# Mutating a minibinder against a Bacteroidota acyltransferase

The target was an acyltransferase from Bacteroidota.

Target sequence: MTGRDQFKKYELIINILVSVFKSLGRGGNLFLLKFFRNTNGKLGLLLRYVFLKNLAKKVGSNVSIQPGVFLFGLENIEFGNNVSIHPMCYIEGAGGIIIGNDVSIAHSTTLISTSHTWDDISIPIKYNKEISSLIVIENDVWLGCAVRILSGVRLGTRSIVAAGAIVNKSFEKNSLIGGVPAKLIKKINEY

Starting binder sequence: MSDFSPEDKKTLAIIYKILVILNKRDGNGVADKIKELLELFRKFFDPDKYFDEDGNPKPEFFKD

Computed backbone of the complex, before any changes:
Amino acid sequence: MTGRDQFKKYELIINILVSVFKSLGRGGNLFLLKFFRNTNGKLGLLLRYVFLKNLAKKVGSNVSIQPGVFLFGLENIEFGNNVSIHPMCYIEGAGGIIIGNDVSIAHSTTLISTSHTWDDISIPIKYNKEISSLIVIENDVWLGCAVRILSGVRLGTRSIVAAGAIVNKSFEKNSLIGGVPAKLIKKINEY
Amino acid sequence: MSDFSPEDKKTLAIIYKILVILNKRDGNGVADKIKELLELFRKFFDPDKYFDEDGNPKPEFFKD
Repeated sequence: MTGRDQFKKYELIINILVSVFKSLGRGGNLFLLKFFRNTNGKLGLLLRYVFLKNLAKKVGSNVSIQPGVFLFGLENIEFGNNVSIHPMCYIEGAGGIIIGNDVSIAHSTTLISTSHTWDDISIPIKYNKEISSLIVIENDVWLGCAVRILSGVRLGTRSIVAAGAIVNKSFEKNSLIGGVPAKLIKKINEY
Repeated sequence: MSDFSPEDKKTLAIIYKILVILNKRDGNGVADKIKELLELFRKFFDPDKYFDEDGNPKPEFFKD
């Protein structure tokens, strides 16, 4: 049974749980999301989805957050429908992140929407100002494992990012992307 | 309870306890929804057999 089929089966229970846990406020849901970060199995997926619904800017149907995923700046993150975030991903949304529909993000992948500047030479770089820039992952995108998506990147619909790539610029739809720094490998077949 | 893993049973016990606590707070406008959830739990296990009135699990809840 696919994750989509399981979501439909439990949709009523999920909606009730979301309403009940909303009464704990943002702080309560953040605590519980952290508390259940490493809980395995269907219950872990269910509970993290419930808390995510009360925390993120937008969450569609059938969004799965596997164990060991770290999420920051959730108030600035949108998730579409049918999104899978695999284990040990690191997702920092202070600068905004929009994830479309039918997206799979393989394990150990990082999305970072902020960057340090280095303009002030009078202080160490680590104390220099951070800047933020929106990340957009459009529909039908697959990110391989151990990928790094840097601030300001937009990945067009039906794109594939090969494992290990460091993506520091945007790519158009139907792109197979790979490498360090990432480059277009080829255009893939269109709808 | 053979349908649930040991980890699942621990998770269910924690969630059930939270629901019992929230149900006793009765100022949040969610009491009817909590009761609905507790009735759904009966489809999987008998809460009266496995939990005390404070929502704490009894030892038999964790046994196969």

All structures here were computed, and every change in binding reflects a model's assessment of the predicted interface, not a measurement.

## Round 1: Arg25 to Gly

Our model suggested that mutating the binder's Arg25 to Gly severely hindered recognition of the target. Arg25, in helix 1, had only grazed the target's Leu24, yet the variant could not be placed reliably. So light a contact hardly explained the loss, but glycine favors flexible backbones and may have destabilized the helix.

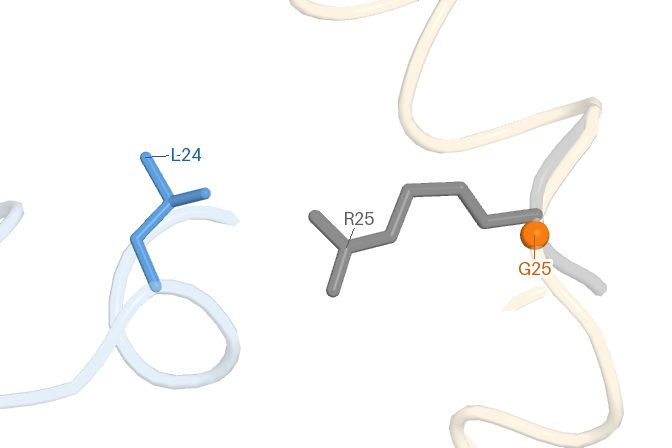
Arg25 to Gly near the target's Leu24, with the old side chain gray, the new residue orange and the target's residues blue. Throughout, dashed lines are the polar contacts of just the one model drawn; only those that persist from model to model count as bonds in the text.

## Round 2: Leu37 to Met

For Leu37 to Met, the predicted binding verdict was unfavorable compared with the starting design. From helix 2, leucine had packed against the target's Ile16, Leu17 and Val20. Methionine kept Ile16 and Leu17 but lost Val20. Both side chains are hydrophobic, so methionine's greater flexibility may have mattered more than the missing contact itself.

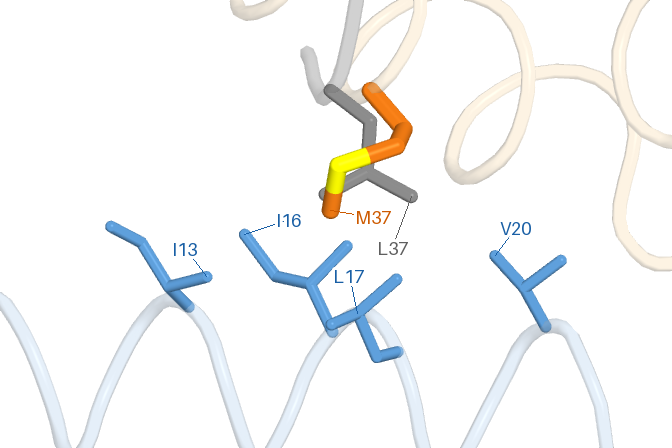
Leu37 to Met with the target's Ile13, Ile16, Leu17 and Val20.

## Round 3: Leu12 to Gln

With Leu12 to Gln, predicted binding weakened sharply. Leu12, in helix 1, had rested against the target's Leu43, whereas the variant had no dependable bound arrangement. A polar amide is costly to bury without hydrogen-bond partners, which probably made glutamine a poor neighbor for that leucine.

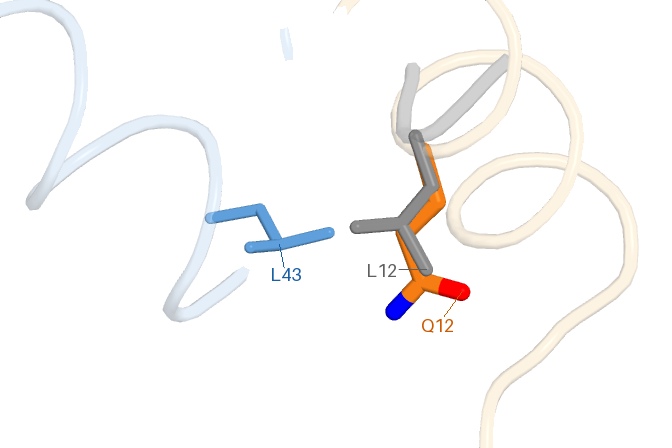
Leu12 to Gln beside the target's Leu43, with the variant overlaid on the earlier design's pose.

## Round 4: Ile15 to Met, Leu22 to Asn and Asn28 to Val

Together, Ile15 to Met, Leu22 to Asn and Asn28 to Val were a large loss for predicted binding, and the model could not settle on a complex. In helix 1, Ile15 had nestled among the target's Phe21, Phe36 and Leu47, while Leu22 had brushed its Val20, Ser23 and Leu24. The binder's loop residue Asn28 had just reached the target's Ser23. Disturbing the well-packed Ile15 was a plausible cause, but no mutation could be singled out.

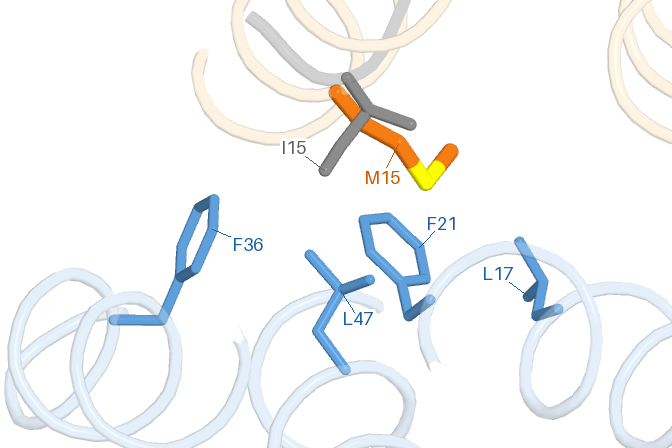
Ile15 to Met with the target's Leu17, Phe21, Phe36 and Leu47.

## Round 5: Asn28 to Pro

Next came Asn28 to Pro, and modelled binding worsened. Asparagine's faint contact with the target's Ser23 disappeared, and proline made no lasting contact of its own. Asparagine can adopt backbone angles that proline cannot, so the mutation may have strained the loop between helices 1 and 2.

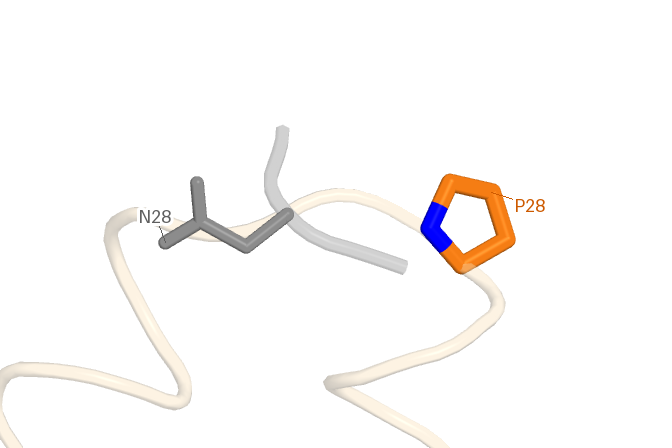
Asn28 to Pro, with the old binder overlaid on the new pose and no target residue near enough to draw.

## Round 6: Leu12 to Phe

Predicted binding after Leu12 to Phe was about the same, so the starting design remained the best design so far. Phenylalanine packed against the target's Leu43, as leucine had. Elsewhere, the binder's Thr11 and Leu37 picked up the target's Thr39 and Ile13, respectively, while the binder's Lys33 lost its hydrogen bond to the target's Ser19. Read alongside glutamine, this suggested that position 12 needed hydrophobicity more than a particular shape.

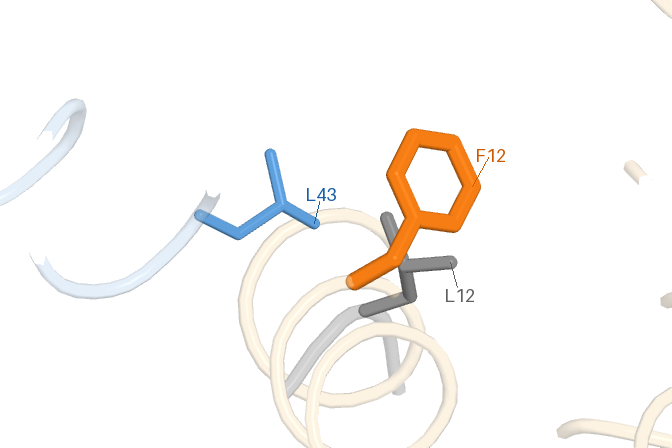
Leu12 to Phe beside the target's Leu43.

## Round 7: Asp8 to Phe

Our model suggested that Asp8 to Phe greatly impaired recognition of the target. Asp8, early in helix 1, had lain against the target's Leu43, but the variant found no convincing placement. Although a ring might seem a natural partner for leucine, aspartate's charge may have been useful here, perhaps by stabilizing the start of the helix.

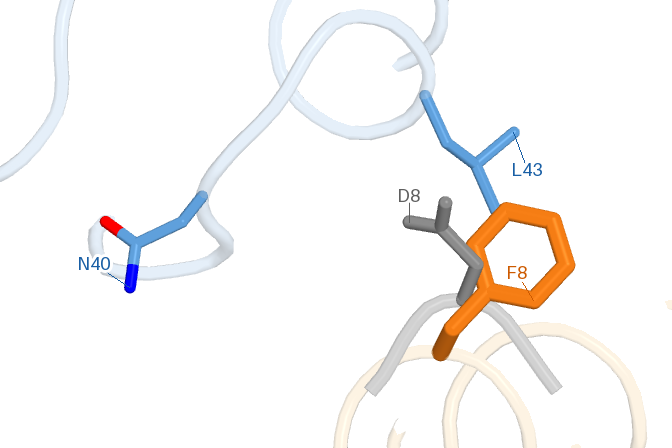
Asp8 to Phe near the target's Asn40 and Leu43.

## Round 8: Thr11 to His, Leu19 to Val and Glu36 to Trp

For Thr11 to His, Leu19 to Val and Glu36 to Trp combined, the computed binding verdict was strongly unfavorable, with no trustworthy docking. In helix 1, Thr11 had fitted against the target's Phe36 and Leu43, and Leu19 had skimmed its Val20. In helix 2, Glu36 had leaned on the target's Ile16. Either new ring could have crowded the interface, and valine suits helices less than leucine does, but these effects could not be separated.

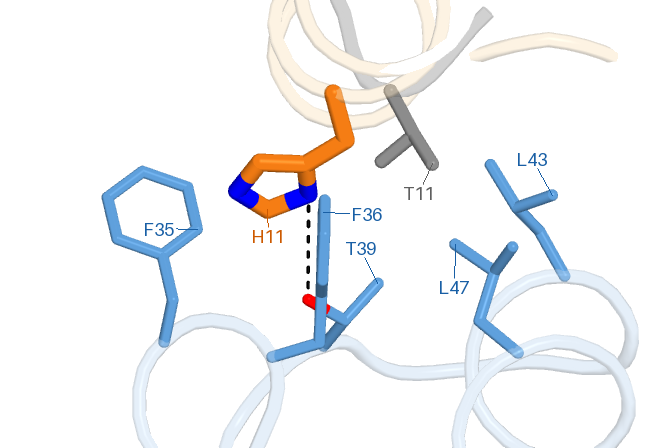
Thr11 to His with the target's Phe35, Phe36, Thr39, Leu43 and Leu47.

## Round 9: Asp3 to Phe, Glu7 to Pro and Asp54 to Asn

With Asp3 to Phe, Glu7 to Pro and Asp54 to Asn, expected binding fell steeply and the binder's position became uncertain. Both aspartates sat in loops without stable target contacts, whereas Glu7, in helix 1, had hydrogen-bonded to the backbone of the target's Asn40. Proline's side chain cannot make that bond, a possible explanation that this triple mutant could not isolate.

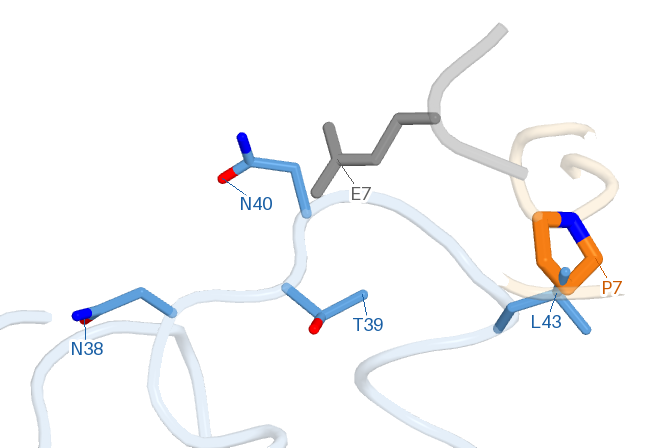
Glu7 to Pro near the target's Asn38, Thr39, Asn40 and Leu43, with the variant overlaid on the earlier design's pose.

## Round 10: Leu37 to Phe

Leu37 to Phe was roughly binding-neutral in the prediction and was not kept. Of leucine's partners on the target, phenylalanine retained Leu17 but not Ile16 or Val20. The binder's Val30 gained the target's Ser23, while the hydrogen bond from the binder's Lys33 to the target's Ser19 vanished. Phenylalanine kept less of the original packing than methionine yet fared better, so contacts alone did not explain the outcomes; its rigid ring may have compensated.

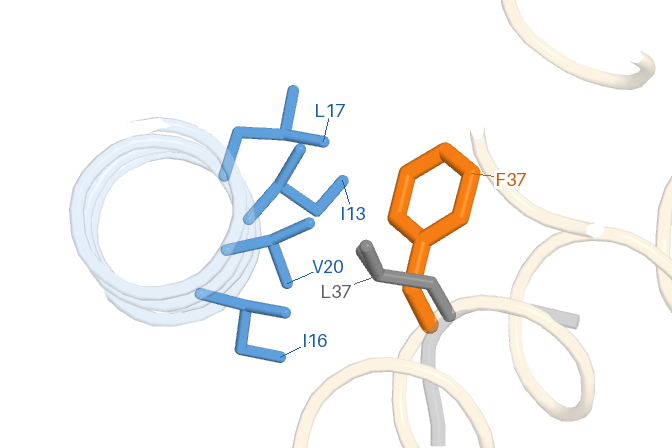
Leu37 to Phe with the target's Ile13, Ile16, Leu17 and Val20.

## Round 11: Ile14 to Thr

When Ile14 was mutated to Thr, predicted binding declined. Isoleucine, in helix 1, had packed against the target's Phe35, and threonine met its Phe36 instead. Threonine is similarly branched but smaller and polar, so it probably offered these aromatic rings less hydrophobic surface.

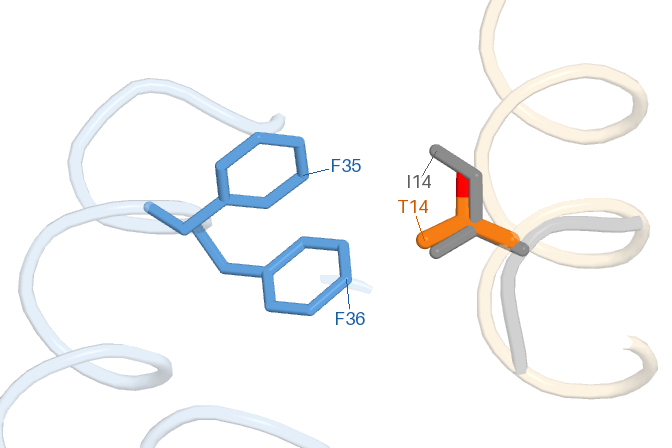
Ile14 to Thr beside the target's Phe35 and Phe36.

## Round 12: Pro47 to Val

Modelled binding after Pro47 to Val was stronger, and this variant replaced the starting design as the best design so far. Neither residue at this binder loop position made a persistent contact with the target. Any benefit was presumably indirect, perhaps through freeing the backbone from proline's constraint.

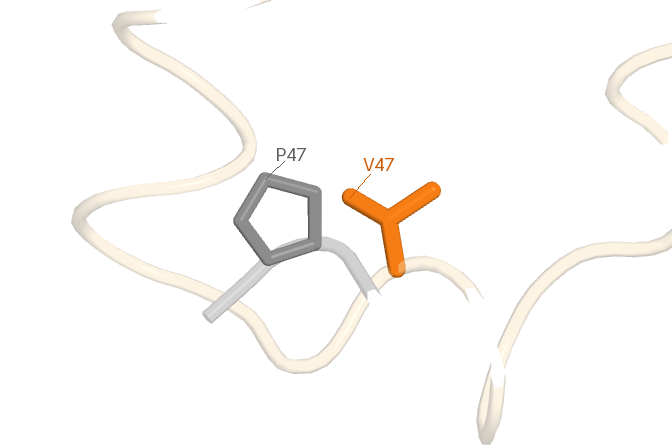
Pro47 to Val, with no target residue near enough to draw.

## Round 13: Ser2 to Lys

Our model suggested that Ser2 to Lys, added to the Val47 design, substantially hindered recognition of the target. Neither serine nor lysine engaged the target consistently from the binder's N-terminal loop, so the contacts left this large loss unexplained.

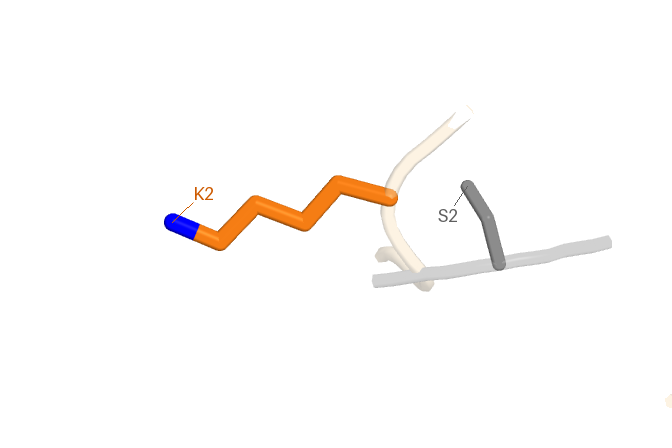
Ser2 to Lys, with the old binder overlaid on the new pose and no target residue near enough to draw.

## Round 14: Asn23 to Leu, Glu36 to Ile and Glu60 to Ala

For Asn23 to Leu, Glu36 to Ile and Glu60 to Ala, the predicted binding verdict was favorable, and all three joined Val47 in the best design so far. Binder positions 23, in helix 1, and 60, in helix 3, had no sustained target contact before or after. Ile36 packed against the target's Ile16, as glutamate had, and the binder's Leu40 regained a contact with the target's Ile13 seen in the starting design. Replacing a charge with hydrocarbon beside the target's Ile16 made chemical sense, but the credit belonged to the set.

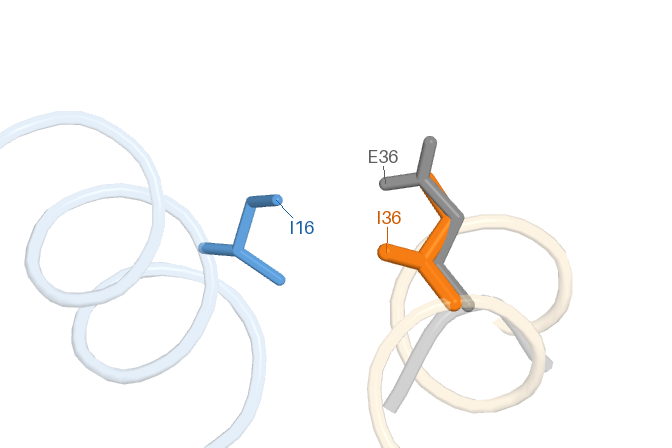
Glu36 to Ile beside the target's Ile16.

## Round 15: Asp8 to Leu

With Asp8 to Leu, computed binding dropped far below that of the best design so far, although leucine still touched the target's Leu43. Both hydrophobic replacements had now fared badly, suggesting that aspartate's charge or small size mattered more than a nonpolar match.

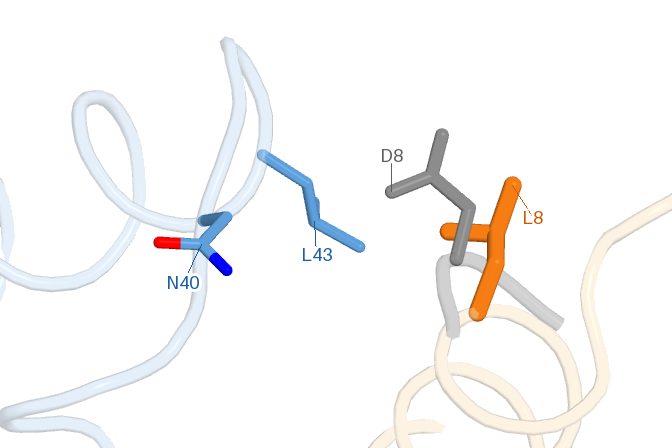
Asp8 to Leu near the target's Asn40 and Leu43.

## The final design

The overall best design came from round 14 and carried Asn23 to Leu, Glu36 to Ile, Pro47 to Val and Glu60 to Ala. It was predicted to bind far better than the starting design, with a confidently modelled interface.

Final binder sequence: MSDFSPEDKKTLAIIYKILVILLKRDGNGVADKIKILLELFRKFFDVDKYFDEDGNPKPAFFKD

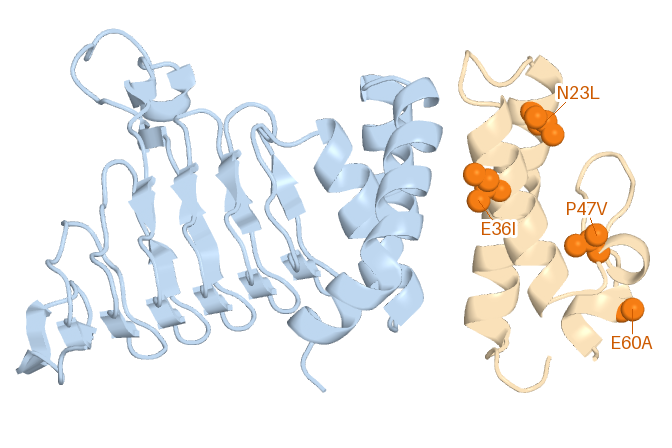
The final complex, with the target pale blue, the binder pale orange and side chains that differ from the start as orange spheres.

## What this target wants from a binder

The predictions favored two helices covering a largely hydrophobic surface. On helix 1, Thr11, Leu12, Ile14, Ile15, Ile18 and Leu22 together covered the target's Phe21, Leu24, Phe35, Phe36, Leu43 and Leu47. On helix 2, Ile34, Ile36, Leu37 and Leu40 covered its Ile13, Ile16, Leu17 and Val20. Leucine or phenylalanine suited binder positions 12 and 37, and isoleucine suited position 14.

The favored design also kept polar residues: Asp8 against the target's Leu43, Glu7 hydrogen-bonded to its Asn40, and Lys33 hydrogen-bonded to its Ser19, though that last bond appeared dispensable.

Within the binder, the predictions argued against polar replacements at 12 and 14, large hydrophobic residues at 8, methionine at 37, glycine at 25 and proline at 28. Away from the interface, they favored valine at 47 and disfavored lysine at 2.